# A minibinder for the aspartate carbamoyltransferase regulatory chain

Target sequence: MSKKEQHTTLQVPAIEHGTVIDHIPSHATLTVVKILSVLEDLVTIGINLSSHVMGRKGVVKIANRKLSPDEVAKIAIIAPRATLSIIESYEVVKKYTVTPPDVVEGIVRCVNPSCITNHETVRTRFSVAKAEDGGLRLRCAYCERAYDQEEIEIV

Starting binder: QKEFEFKIELIFSKKDAFEFALRLIFKLEDALIQIDKDLEATIRIYKKDGNLFLIIELKKKKQ

The predicted pose of the binder on its target:
């Protein structure tokens, strides 16, 4: 069994069953944890880990948890290149990269304080487009302002 | 040598401690990365006997 020769990177412990969210941008790691808000089992969070692909990354491991479609959609907005791994018996049984939806409803709050969605009980609606830098651009359906993904708030 | 590890364990007994723990971790992350961009952290959060445990392990990347 070959071991890696790199001993400078903190390794996040394995889980027996659950979900691993990998390749999270370092600045978004704790926002992903907040999205997953219910702690009934162990959550392990790796922050500012080394990544040969993206320089620095975050990882979130959640024991005995499967993510809902709403949770996956929220993660796809804040970490559009993240990968999800489903773990059974310490093995990856399914792995895929998140795909941002073209439209999101009720999961993003408009940060324009003048937007009607911040003054009335109105479900938000945003169109989602890919930006030139590989991130996401979101446009509010009500006030028509556009935001980078770092500027928005997940509900 | 510039390698180090240390571990912080925090215990919260309140019902809404998870949101407080997250806010604390957000503040710590910002401060730690600004001080040393090579710091890595592993944070474990779990419940035991009605308490919320927050364990933070910090390690500096060698070289």
């Amino acid at each position: 069994m070959s071991k890696k020769e790199q001993h400078t990177t903190l390794q996040v412990p394995a889980i027996e069953h659950g979900t691993v969210i990998d390749h999270i941008p370092s600045h978004a790691t704790l926002t992903v944890v907040k999205i997953l808000s219910v702690l009934e089992d162990l959550v392990t969070i790796g922050i500012n880990l080394s990544s040969h692909v993206m320089g620095r990354k975050g990882v979130v491991k959640i024991a005995n948890r499967k993510l809902s479609p709403d949770e996956v959609a929220k993660i796809a907005i804040i970490a559009p290149r993240a990968t999800l791994s489903i773990i059974e018996s310490y093995e990856v049984v399914k792995k895929y990269t998140v795909t941002p939806p073209d439209v999101v409803e009720g999961i993003v709050r408009c940060v324009n304080p003048s937007c009607i969605t911040n003054h009335e009980t109105v479900r938000t609606r945003f169109s989602v487009a890919k930006a030139e830098d590989g991130g996401l651009r979101l446009r509010c359906a009500y006030c028509e302002r556009a935001y980078d993904q770092e500027e928005i708030e997940i509900v | 040598q510039k390698e180090f590890e240390f571990k912080i364990e925090l215990i919260f007994s309140k019902k809404d401690a998870f949101e407080f723990a997250l806010r604390l971790i957000f503040k710590l992350e910002d401060a730690l990365i600004q001080i040393d961009k090579d710091l890595e952290a592993t944070i474990r959060i779990y419940k035991k006997d009605g308490n919320l445990f927050l364990i933070i392990e910090l390690k500096k990347k060698k070289q």

All structures and mutational effects here are inferred from computer predictions, not measured.

## I25N, F26Y and A41M

The first mutant alters binder I25 and F26 in the helix and A41 in the second strand. Their contacts are unknown, because the starting design, our initial baseline, cannot be placed reliably on the target. Given these mutations, the model would expect diminished binding. The mutant cannot be placed either, so no contact explains the decline.

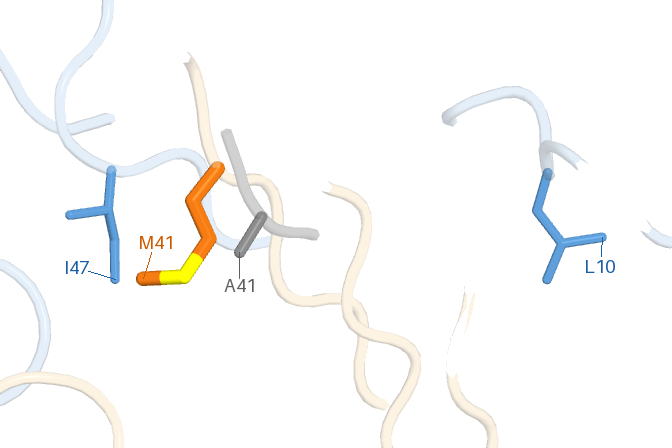
Binder A41M near target L10 and I47, with the old side chain gray, the new one orange and target residues blue. The close-ups each come from a single predicted structure, whose polar contacts are dashed; only those that persist from model to model count as bonds in the text.

## F26N, K47A and K62L

Binder F26 becomes polar, while K47 in the second strand and K62 in the tail lose their charges. None has a known partner. The mutations appear to have little effect on predicted binding. The pose remains uncertain, and the baseline stands.

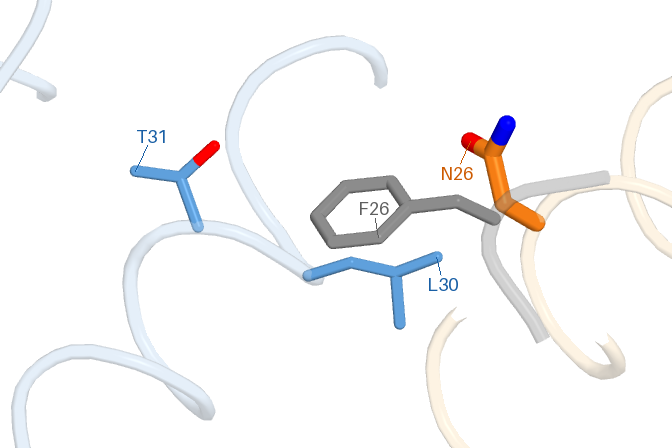
Binder F26N near target L30 and T31.

## E40D and A41Q

These neighbors in the binder's second strand also lack defined contacts. Once the first is shortened and the second enlarged, the predicted interaction weakens. No dependable pose emerges to show why.

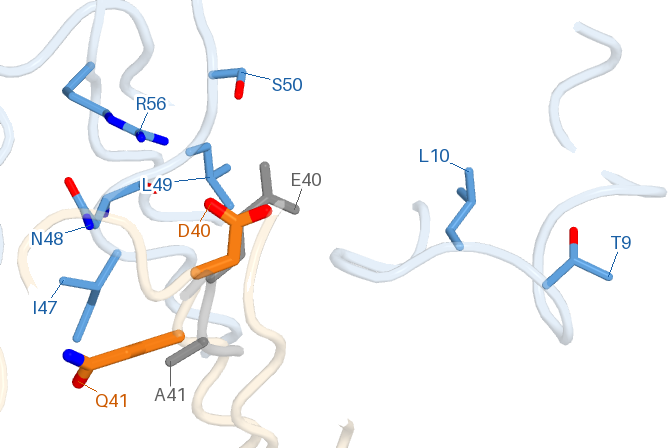
Binder E40D and A41Q near target T9, L10, I47–S50 and R56.

## F26L, I33S, A41D and K47V

Two helix and two strand positions of the binder change, none with an established partner. Given this set, the model would expect poorer binding. The complex is again too uncertain to supply a reason.

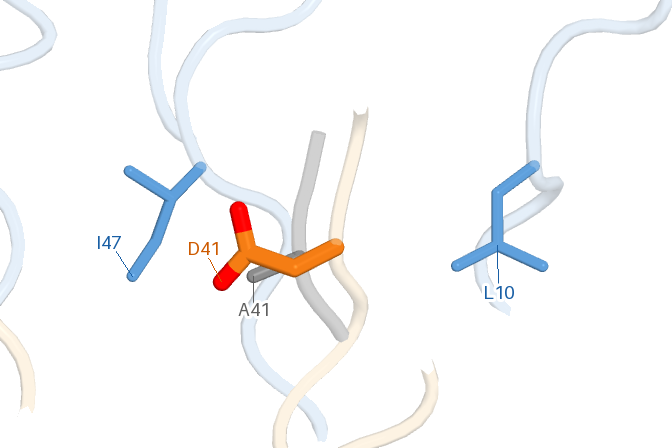
Binder A41D near target L10 and I47.

## F18A, K37P, T42M and R44E

Binder F18 lies in the helix, K37 in the following loop, and T42 and R44 in the second strand, all without known contacts. Together the mutations appear to improve predicted binding, and this mutant becomes the baseline.

A defined pose now emerges. Binder M42 rests against target L10, V12, T44, G46 and L49, a largely nonpolar patch suited to a flexible, greasy side chain. Binder A18 meets target L39, E44 meets target P13, and the P37 backbone hydrogen-bonds to target N48. Credit cannot be divided among the four.

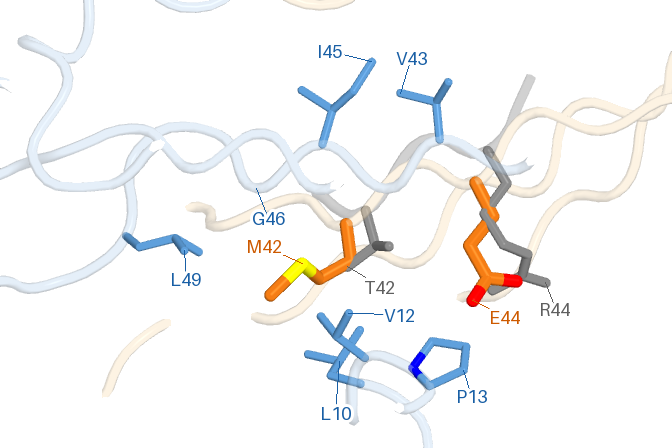
Binder T42M and R44E near target L10, V12, P13, V43, I45, G46 and L49.

## I45V and K61Q

Binder I45 touches target L39 and pairs backbones with target V43, while binder K61, in the tail, grazes target S50. Once both are replaced, the predicted interaction persists about unaltered, and the baseline stays.

Valine, also a good strand former, keeps those contacts and adds packing against target V43. Binder Q61 hydrogen-bonds to target S50 and R56, but binder M42 loses target L49. The added contacts bring no net gain.

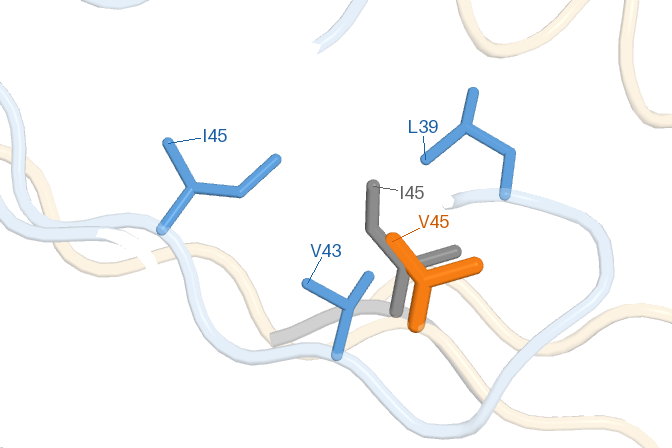
Binder I45V near target L39, V43 and I45.

## D38E and I43N

In the binder's loop, D38 forms a salt bridge with target R56. Binder I43 pairs backbones with target I45 and leans against target I45 and I47. Given these two mutations, the model would expect essentially unchanged binding, so neither is kept.

Glutamate preserves the bridge. Asparagine preserves the pairing and trades nonpolar contact for another hydrogen bond to the target I45 backbone. The charge and the backbone pairing may matter more here than side-chain shape.

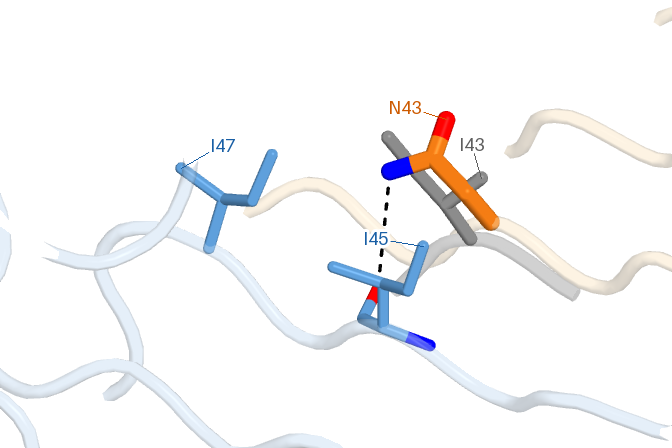
Binder I43N near target I45 and I47.

## I25F, I45V and K60R

Binder I25 touches target L30 from the helix, binder I45 lies against target L39 and pairs with V43, and binder K60, in the third strand, has no lasting partner. The mutations appear to improve predicted binding greatly, and all three enter the baseline.

Binder F25 now meets target I47, V45 keeps the isoleucine's contacts, and R60 stays free. Elsewhere, binder K15 gains a salt bridge to target E40 and binder E19 reaches target L39, although a few packing contacts lapse. An aromatic ring against a hydrophobic strand is a plausible source of the gain, especially as I45V accompanied no change earlier, but I25F is not tested alone.

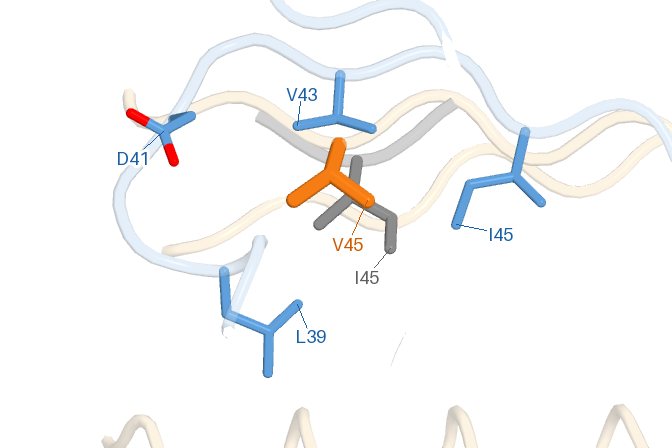
Binder I45V near target L39, D41, V43 and I45.

## L22H, P37L, D38L and E40Q

Binder L22 brushes target V33, L39 and I45, and the P37 backbone bonds to target N48. Binder D38 and E40 both form salt bridges with target R56, and the glutamate also contacts target L49 and S50. Once these four mutations are introduced, the predicted interaction weakens sharply.

The defined pose disappears. Removing both acids beside the arginine is a likely cause, though the lost proline or a polar histidine near hydrophobic residues could contribute.

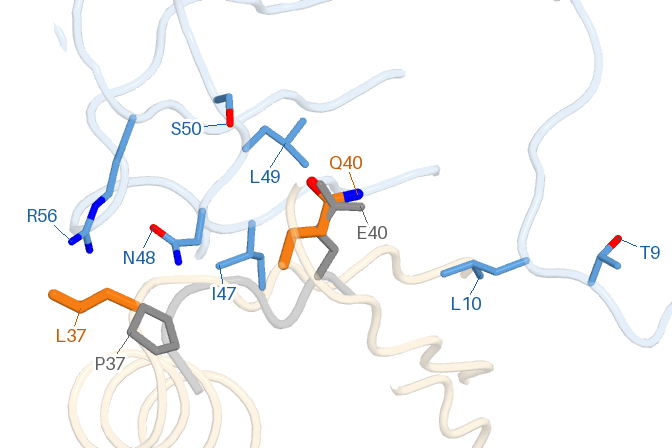
Binder E40Q and P37L near target T9, L10, I47–S50 and R56.

## E19T, E40D, K47D and E57M

Binder E19 touches target L39, binder E40 engages target L49, S50 and R56, and binder K47 forms a salt bridge with target E40. Binder E57, in the third strand, has no regular partner. Given these mutations, the model would expect greatly diminished binding.

The binder can no longer be placed with confidence. Aspartate may be too short at position 40, and at 47 it would set one acid against another.

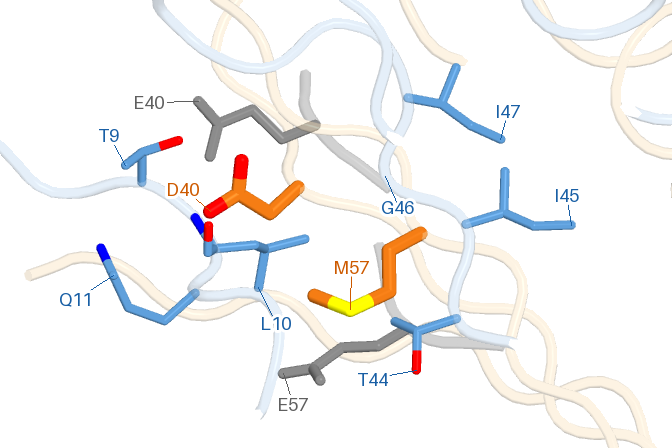
Binder E40D and E57M, laid onto the baseline's pose, near target T9–Q11 and T44–I47.

## Y46R and E57T

Binder Y46, in the second strand, lies against target L42, while binder E57 makes no persistent contact. The pair appears to improve predicted binding and joins the baseline.

Binder R46 still touches target L42 and adds a hydrogen bond to the target V43 backbone. Binder T57 skims target L10, and binder V45 gains contact with target V43. Arginine may suit this site because its long stem packs while its tip donates hydrogen bonds, though either mutation could be responsible.

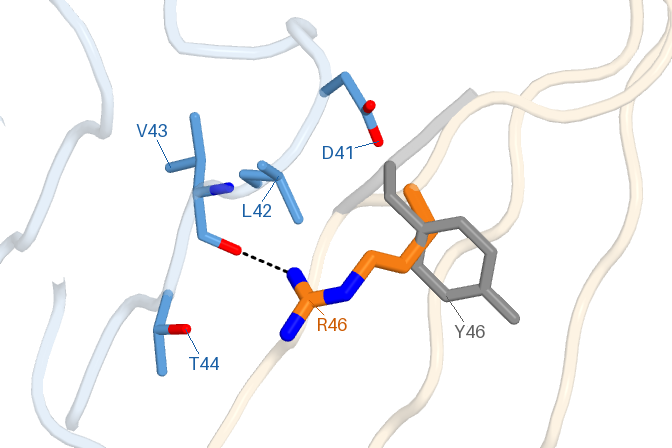
Binder Y46R near target D41, L42, V43 and T44.

## K14G and M42V

Binder K14 sits just before the helix with no stable partner, and M42 now touches target V12 and T44. Once both are replaced, the predicted interaction weakens markedly.

Binder V42 contacts target L10 instead, and G14 remains unengaged. The binder's helix contacts rearrange: K15 and E19 leave target L39, and F25 moves from target I47 to L30 and L39. A flexible glycine may unsettle the helix, or the shorter valine may alter its seating.

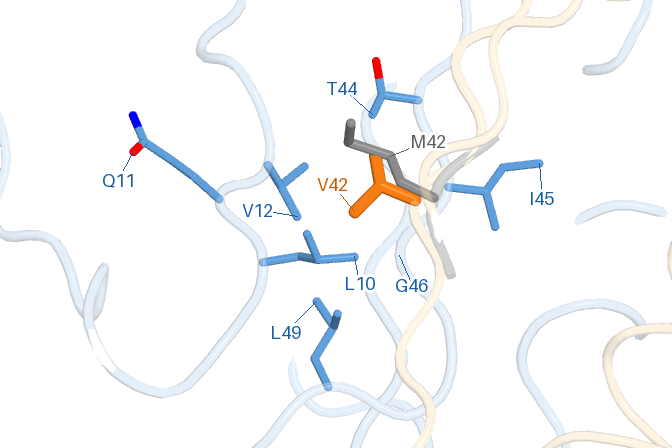
Binder M42V near target L10–V12, T44–G46 and L49.

## E19D, E40Y, A41Q and E44S

Binder E19 touches target L39, and binder E40 engages target T9, L10, L49, S50 and R56. Binder A41 pairs backbones with target I47, while E44 grazes target V43 and T44. Given these mutations, the model would expect much weaker binding.

No reliable pose survives. Tyrosine cannot form the glutamate's salt bridge, and glutamine may crowd position 41, but neither effect is isolated.

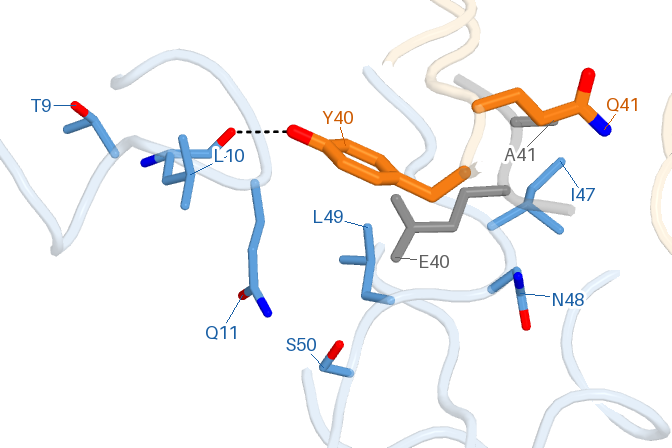
Binder E40Y and A41Q near target T9–Q11 and I47–S50.

## L39V and M42V

The backbone of binder L39, in the loop, bonds to target N48, and binder M42 touches target V12 and T44. The mutations appear to have little effect on predicted binding, and the baseline is retained.

Binder V39 keeps the backbone bond and V42 again meets target L10, while binder R46 loses its bond to target V43. Valine is thus tolerated at 42 here, which suggests that K14G drove the earlier decline, alone or in combination.

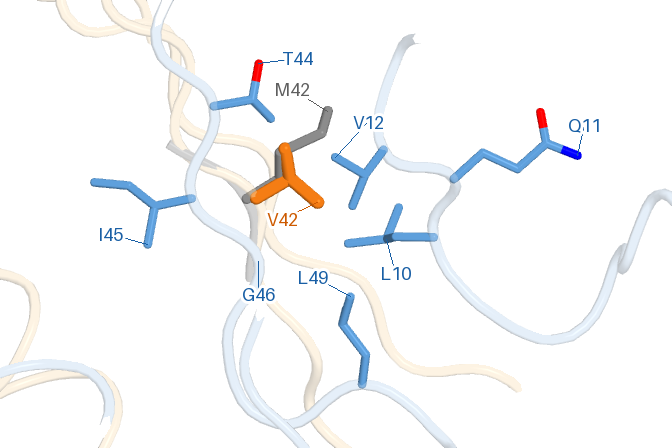
Binder M42V near target L10–V12, T44–G46 and L49.

## F26L and E40Q

Binder F26 spans target T29, L30, V33 and I47. Binder E40 hydrogen-bonds to target T9, L10 and S50 and forms a salt bridge with R56. Once both mutations are introduced, the predicted interaction weakens greatly.

Leucine reaches only target L30 and V33, and binder F25 and E29 also lose target I47. Glutamine makes several hydrogen bonds but no salt bridge. The lost charge, the reduced hydrophobic cover or both probably account for the drop.

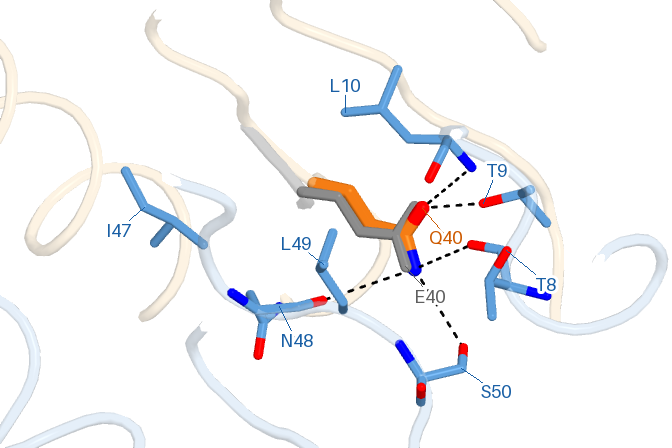
Binder E40Q near target T8–L10 and I47–S50.

## K47E and L52W

Binder K47 lies against target D41 and bonds to it through its backbone, while binder L52, in the third strand, touches target L39. Given these mutations, the model would expect substantially diminished binding.

Tryptophan retains target L39, but binder E47 disengages, and binder V45 and R46 lose side-chain contacts with target V43. Repulsion from target E40 and D41 is plausible and fits the mutant carrying K47D, though the tryptophan's bulk may contribute.

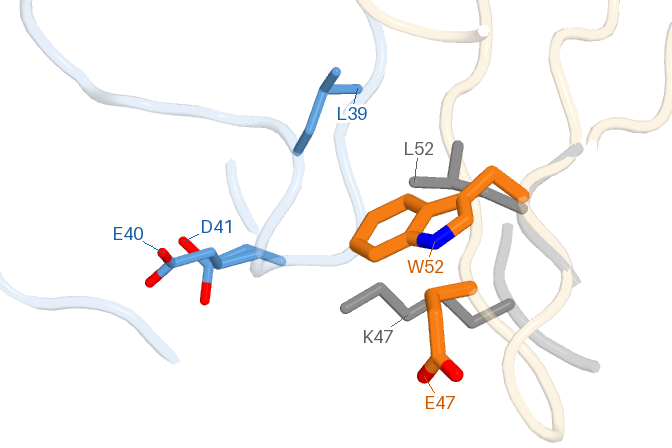
Binder K47E and L52W near target L39, E40 and D41.

## What the predictions favor

The best design carries F18A, I25F, K37P, T42M, R44E, I45V, Y46R, E57T and K60R. Its predicted binding far exceeds that of the start, and its modelled interface is well defined.

Final binder: QKEFEFKIELIFSKKDAAEFALRLFFKLEDALIQIDPDLEAMIEVRKKDGNLFLIITLKRKKQ

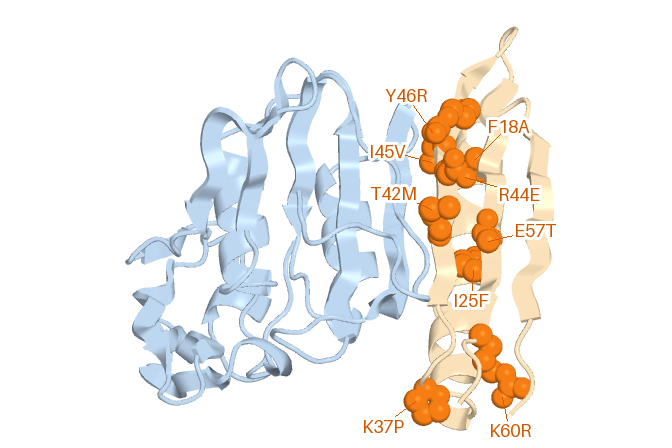
The final complex, with the target pale blue, the binder pale orange and the mutated side chains as orange spheres.

The predictions favor a binder strand whose residues 41, 43 and 45 pair backbones with target I47, I45 and V43. Alanine serves at binder 41, either methionine or valine can serve at 42, and 43 tolerates asparagine. Valine at 45 and arginine at 46 accompany gains. From the binder's helix, phenylalanines at 25 and 26 cover target I47 and the nearby helix at T29, L30 and V33.

Charge is best matched at both ends of the strand. Acids at binder 38 and 40 face target R56, with glutamate favored at 40, beside a loop containing P37 that bonds to target N48. Lysines at binder 15 and 47 suit the acidic target E40 and D41.

The mutations to avoid are replacements of binder E40, acids at 47, larger residues at 41, and probably glycine at 14 and leucine at 26. Each is seen only alongside other mutations, so these cautions remain inferences.